# Designing a minibinder against ribonuclease VapC

How does a binder grip a surface built largely from small side chains and bordered by charges? This site on the bacterial ribonuclease VapC offers helices rich in alanine, threonine and valine, a few larger hydrophobic residues, and a rim of carboxylates and arginines. A partner has to cover the nonpolar surface without stranding charged groups away from water.

Target sequence: MRYLVDADWLIDATVGRPAAVRTLDCLSTDGLAVSIIAVAEIYEGAFATADPAATLAAFREFLGSYAILPLTDPIIERFARPRAAPRQQGHLIPDMDLLIAATAVEEDLTLVSRNLRHFERIPNLKRYQSS

Starting 88-residue minibinder: QPNYTEAQLYAIIRPFLAVPGEYYNYYRRRRRARREAGDYDDYDDDDYDDDDDDDGDYVPDVEEMDPRTLRFLLKPAIRFFEWQQRQQ

The binder meets VapC with two helices and the acidic loop between them. All structures and outcomes here come from predictions of the interface, and none has been checked experimentally. Each variant is compared with the parent, meaning the best design so far.

## 1. D51E/Y58K/F80I

D51E/Y58K/F80I is predicted to impair binding severely. In the parent, Y58 lies against target V15 and R17, while F80 covers target A54, A57 and A58. The variant cannot be placed reliably, so the loss of these rings is only a plausible explanation.

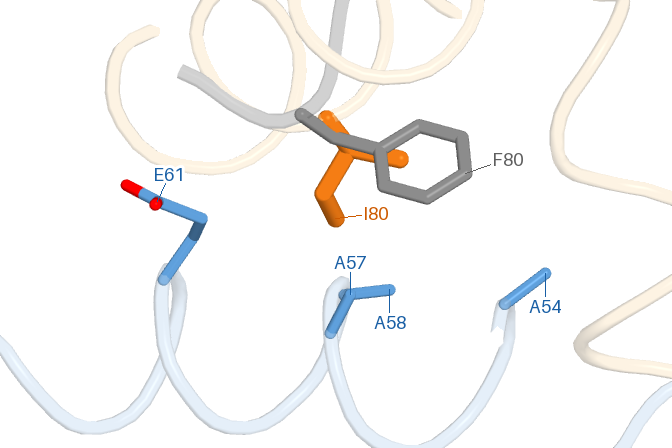
F80I near target A54, A57 and A58, with the old side chain gray, the new one orange and target residues blue. In every panel, a dashed line is a polar contact in that particular model; only those that persist from model to model count as bonds in the text.

## 2. M65F/R68E

M65F/R68E leaves predicted affinity about the same, and the parent stays. F65 makes firmer contact with target G16, while E68 replaces a salt bridge to target D25 with a like-charge encounter. Either that bridge matters little or other contacts compensate.

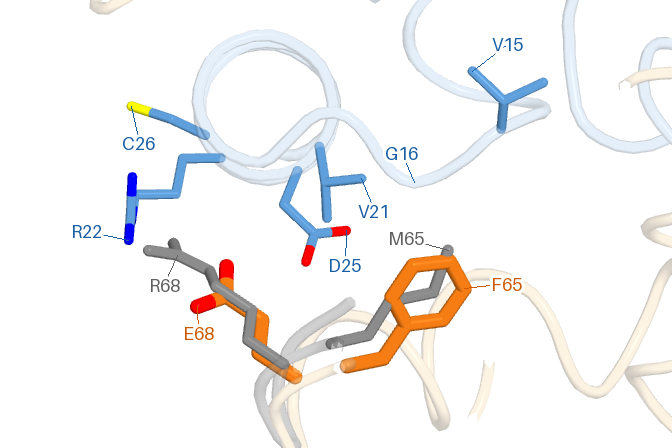
R68E and M65F beside target G16, R22 and D25.

## 3. G21Q/E22D/Y24H

With G21Q/E22D/Y24H, predicted affinity decreases sharply. Binder Y24 spans target I11, D12, V15 and R17, whereas the smaller histidine keeps only V15. D22 preserves its predecessor's contacts, and Q21 makes no lasting ones. Reduced coverage at position 24 is the likeliest cause, though it is not isolated.

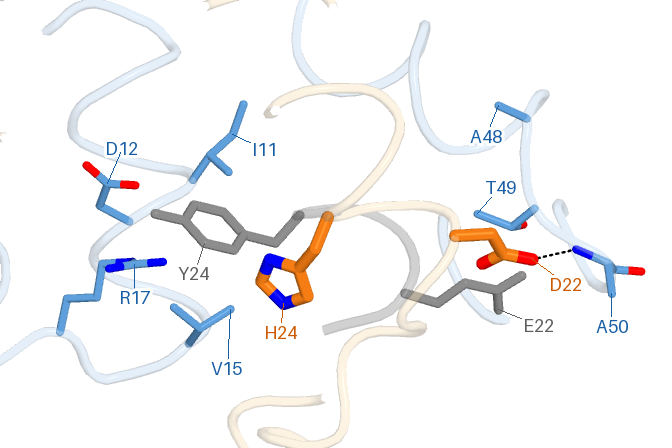
Y24H and E22D with target I11, D12, V15, R17, T49 and A50.

## 4. L17I/D44Q

L17I/D44Q is computed to be neutral and is not kept. Isoleucine gives up the leucine's contact with target V15 and just grazes T14. Binder position 44 remains peripheral, near target R114.

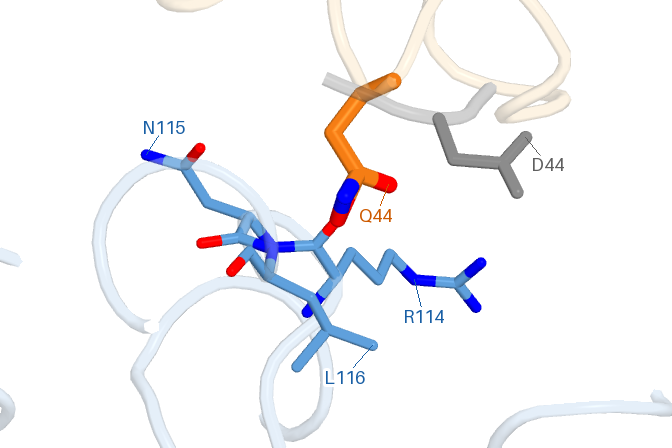
D44Q near target R114, N115 and L116, with the old binder laid onto the new pose.

## 5. Y40F/R68M/P76S

Y40F/R68M/P76S is computed to be unfavorable. M68 still touches target R22 and D25 but cannot form the salt bridge, S76 still meets target F62, and F40 remains marginal. Elsewhere, binder V19 loses target A58 and binder P20 loses target T14, suggesting a shifted first helix that new hydrogen bonds fail to offset.

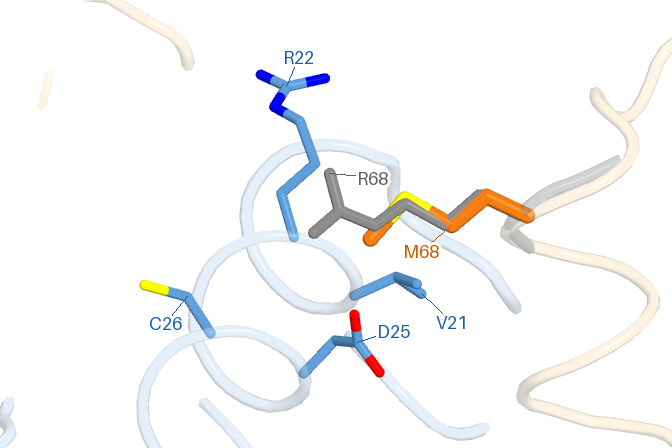
R68M beside target R22 and D25.

## 6. D51E/F72R/R86K

Predicted affinity decreases greatly for D51E/F72R/R86K, and no reliable complex emerges. Binder F72 normally nestles among target A13, V21, L24 and F62, whereas the other two positions hardly engage VapC. Putting a charge into that nonpolar pocket is probably the main cost.

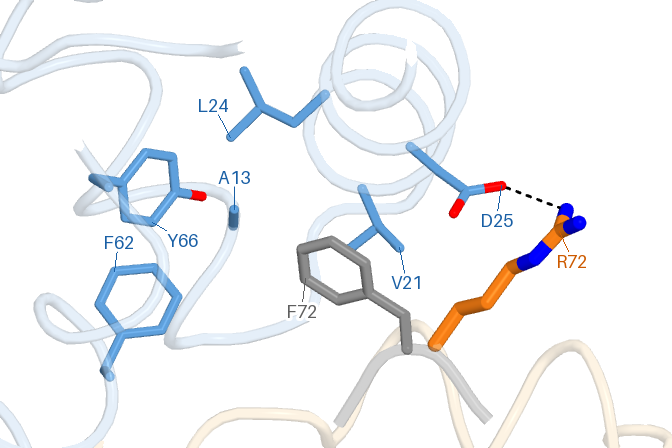
F72R among target A13, V21, L24 and F62.

## 7. D44Y/M65S

D44Y/M65S is computed to be strongly unfavorable, with no dependable binding geometry. In the parent, D44 only skims target R114 and R117, and M65 skims target V15 and G16. Such light contacts do not explain the result.

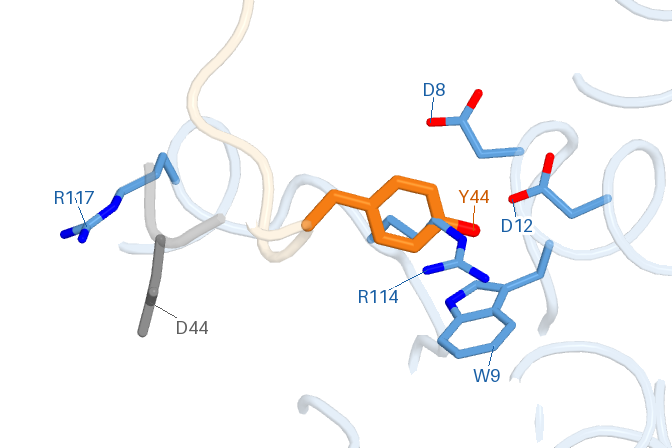
D44Y laid onto the parent's pose, near target D8, W9, D12, R114 and R117.

## 8. D49W/R86M

D49W/R86M makes little difference to predicted binding, so the parent stands. The old residues brush target R17 and E61 respectively, and neither replacement finds a lasting partner. Hydrophobic bulk seems to offer little without a surface to cover.

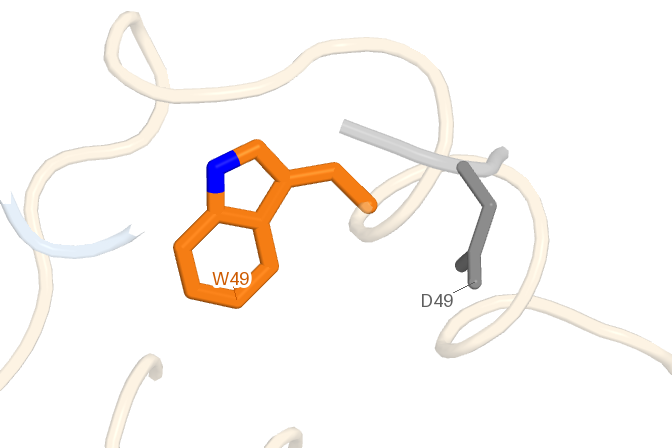
D49W with the old binder laid onto the new pose and no target residue close enough to draw.

## 9. Y26Q/R68V

Y26Q/R68V is predicted to improve binding and becomes the parent. Q26 only grazes target A48, where tyrosine covered G45 and A48. V68 sits lightly near target V21 and D25, without the salt bridge. Binder Y27 also loses its hydrogen bond to target D8, and binder R30 its bridge to target E44. These losses do not explain the gain, and neither substitution can be credited alone.

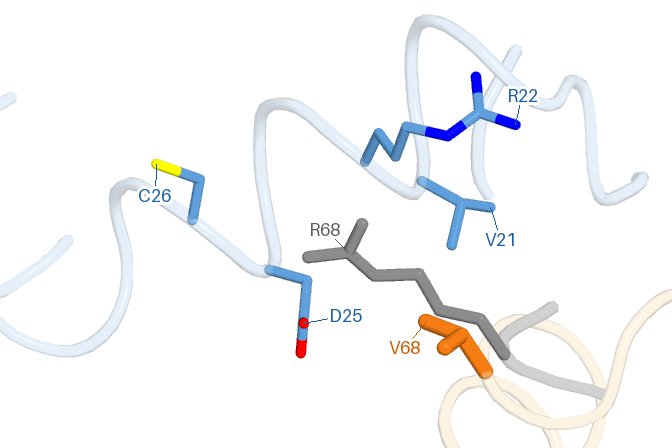
R68V beside target V21, R22 and D25.

## 10. Y58F/R79L

Predicted affinity holds steady with Y58F/R79L, which is not adopted. F58 loses the hydrogen bond to the target V15 backbone but still covers V15 and R17, suggesting that the hydroxyl is dispensable. L79 touches target E61, as the arginine does.

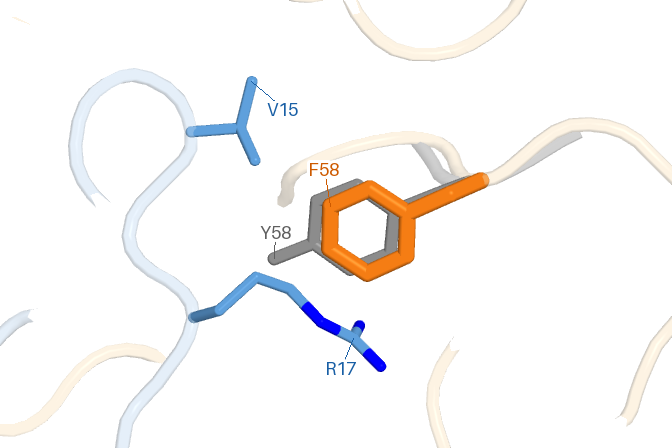
Y58F against target V15 and R17.

## 11. E22K/D45V

E22K/D45V is computed to be neutral, leaving the parent in place. K22 loses contact with target T49 and the hydrogen bond to the A50 backbone, so these appear inessential. Binder position 45 has no persistent partner either way.

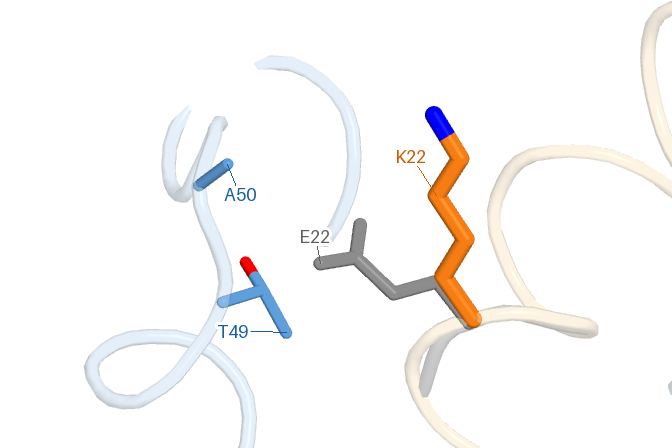
E22K near target T49 and A50.

## 12. F16I/D42W/F72D

F16I/D42W/F72D is predicted to impair binding drastically, and the binder has no trustworthy placement. In the parent, F16 rests on target A58 and D42 grazes target R117. The chief suspect is F72D, since burying a carboxylate beside target L24 and F62 would be costly. Both charge signs at binder position 72 now accompany large losses.

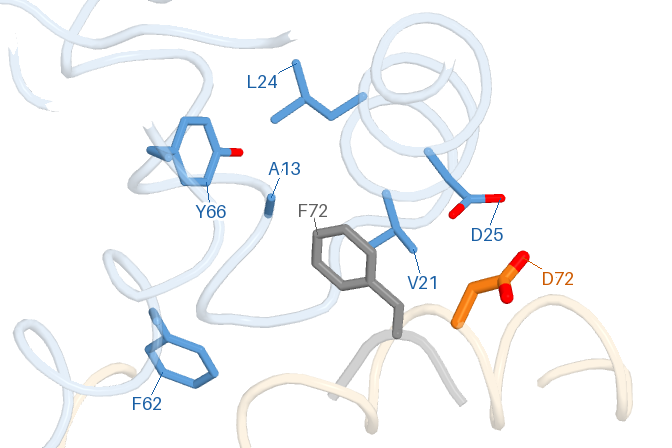
F72D among target A13, V21, L24 and F62.

## 13. D41E/Y48R

D41E/Y48R has no clear effect on predicted affinity and is set aside. Binder position 41 stays off the interface, while R48 loses the tyrosine's contact with target R114, apparently at little cost.

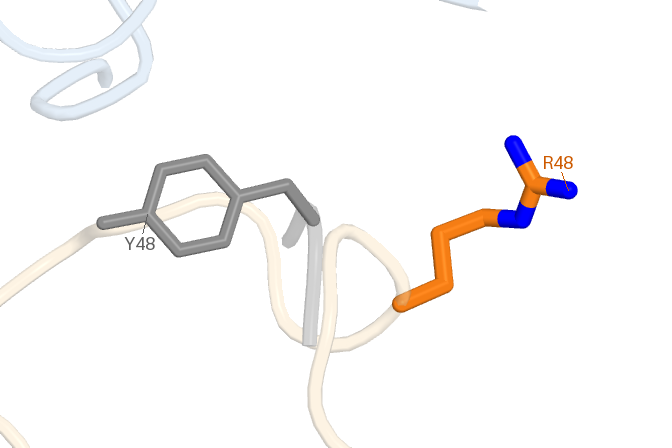
Y48R with the old binder laid onto the new pose and no target residue in drawing range.

## 14. F16K/D44S/W83M

For F16K/D44S/W83M, predicted affinity decreases steeply. K16 trades contact with target A58 for a salt bridge to E61, M83 abandons target A53, A54 and A57, and S44 loses only faint contacts. The new ion pair probably cannot replace aromatic coverage of these alanines.

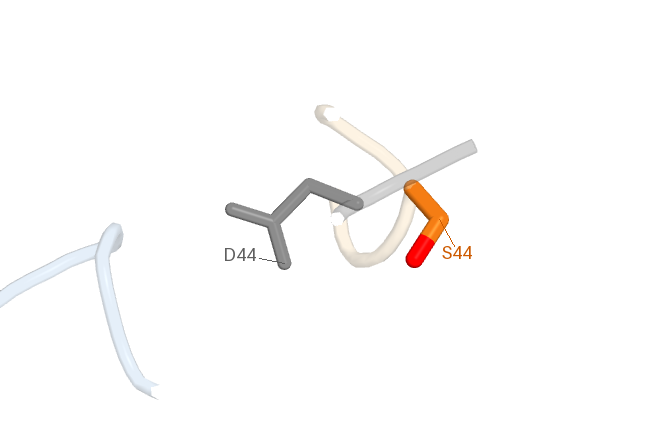
D44S with the old binder laid onto the new pose and no target residue near enough to show.

## 15. P20M/D39E/D51E

With P20M/D39E/D51E, predicted affinity increases, making this the new parent. M20 retains target T14 and A58 and also reaches F59, and replacing proline may favor the helix. The longer E51 forms a salt bridge with target R17, while E39 has no lasting contact. Binder F16 gains target F62 and binder Y24 hydrogen-bonds to target R17, although binder R28 now approaches that same positive charge.

Deeper packing and charge pairing may both contribute. D51E also appears in variants 1 and 6, where its companions presumably outweigh any benefit.

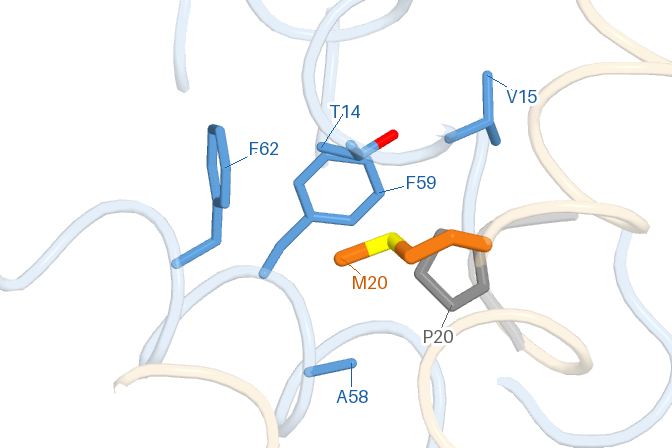
P20M with target T14, A58, F59 and F62.

## 16. D52A/L74A

D52A/L74A is computed to be neutral and is not retained. Neither position engages VapC before or after. The bridge from binder E51 to target R17 disappears, which cautions against crediting it alone for the previous gain.

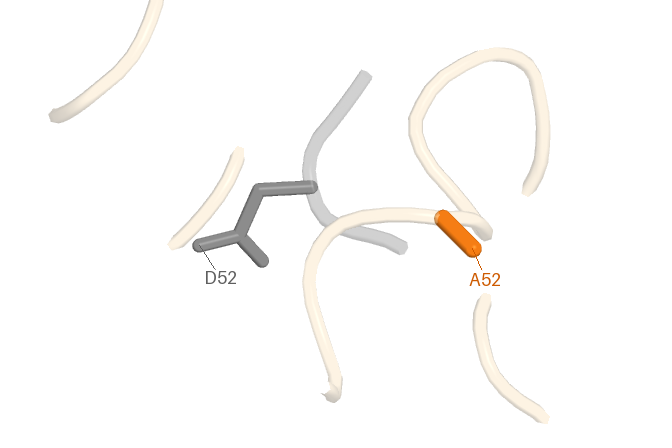
D52A with the old binder laid onto the new pose and no target residue close enough to draw.

## 17. A7E/D52A

A7E/D52A leaves predicted binding essentially unchanged, and the parent stays. Both positions lack stable target contacts with either side chain.

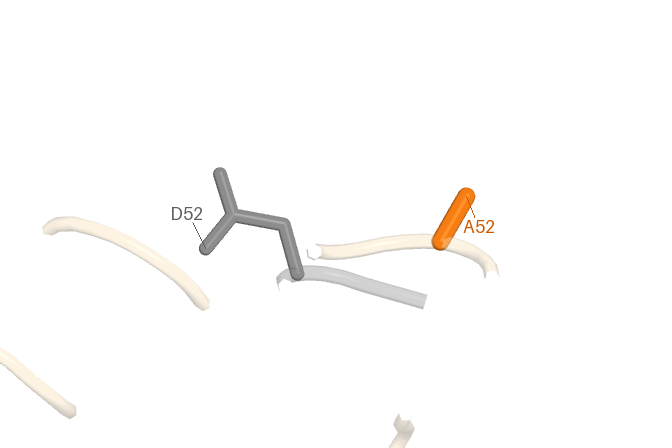
D52A in this variant, with the old binder overlaid on the new pose and no target residue in range.

## 18. R28M/R34A/D52A

Predicted affinity stays level with R28M/R34A/D52A, so it is not carried forward. M28 removes the like-charge approach to target R17, but binder Y24 loses its packing there, and the effects may cancel. Neither alanine engages the target.

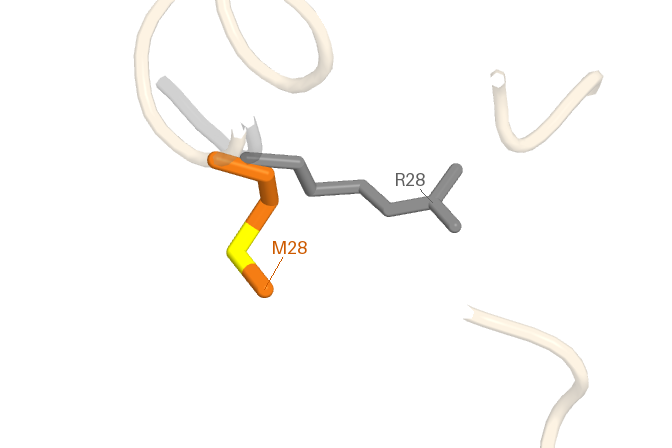
R28M, with no target residue near enough to show.

## 19. I13L/Q26R/D61N

I13L/Q26R/D61N is predicted to neither improve nor impair binding. Like Q26 in the current parent, R26 contacts target A48 and T49 and hydrogen-bonds to the A48 backbone, so either long polar side chain seems to serve. Binder positions 13 and 61 remain outside the interface.

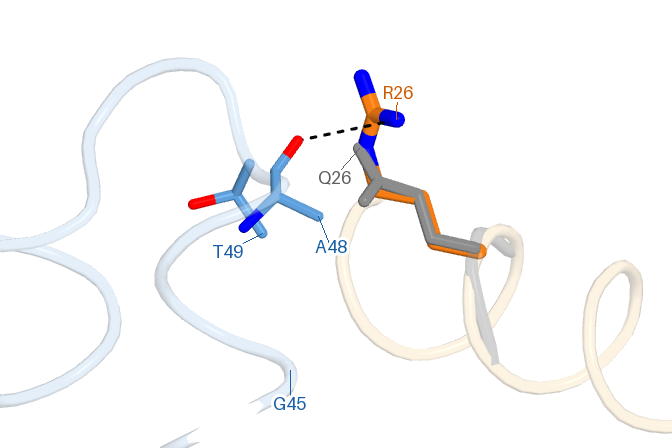
Q26R beside target G45, A48 and T49.

## What VapC wants from a binder

The best design is variant 15, which carries P20M/Y26Q/D39E/D51E/R68V. It has a confidently modelled interface and is predicted to bind far better than the start.

Final sequence: QPNYTEAQLYAIIRPFLAVMGEYYNQYRRRRRARREAGEYDDYDDDDYDDEDDDDGDYVPDVEEMDPVTLRFLLKPAIRFFEWQQRQQ

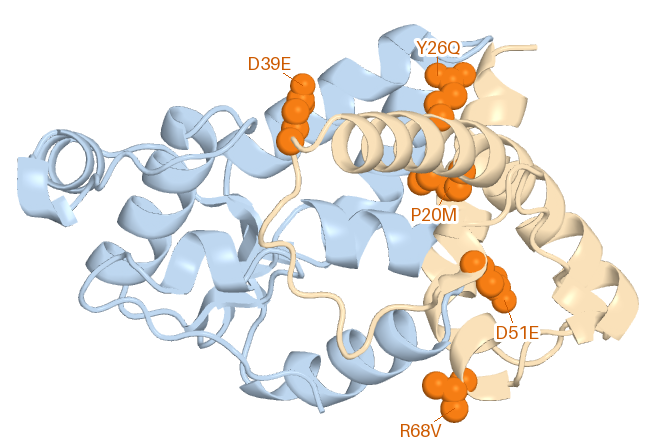
The final complex, with the target pale blue, the binder pale orange and side chains that differ from the start as orange spheres.

The predictions favor broad hydrophobic coverage from both binder helices. On the first, Y23 lies among target I11, I42, A46 and F59 and hydrogen-bonds to the I42 backbone, though no variant tests it. Binder Y24 spans target I11, V15 and R17, flexible M20 reaches target F59, and F16 covers target A58 and F62. On the second helix, F72 fills the nonpolar pocket, while F80 and W83 lay large rings over the target's alanines.

At the rim, the predictions favor an aromatic ring at binder position 58 and possibly glutamate at 51, both beside target R17. They accept glutamine or arginine at binder position 26 and valine at 68. The changes to avoid, inferred from combined substitutions, are a charge at binder position 72, loss of the large interface rings, and the unexplained D44Y/M65S pair. Overall, keeping the nonpolar surface covered appears to matter more to predicted binding than any single salt bridge.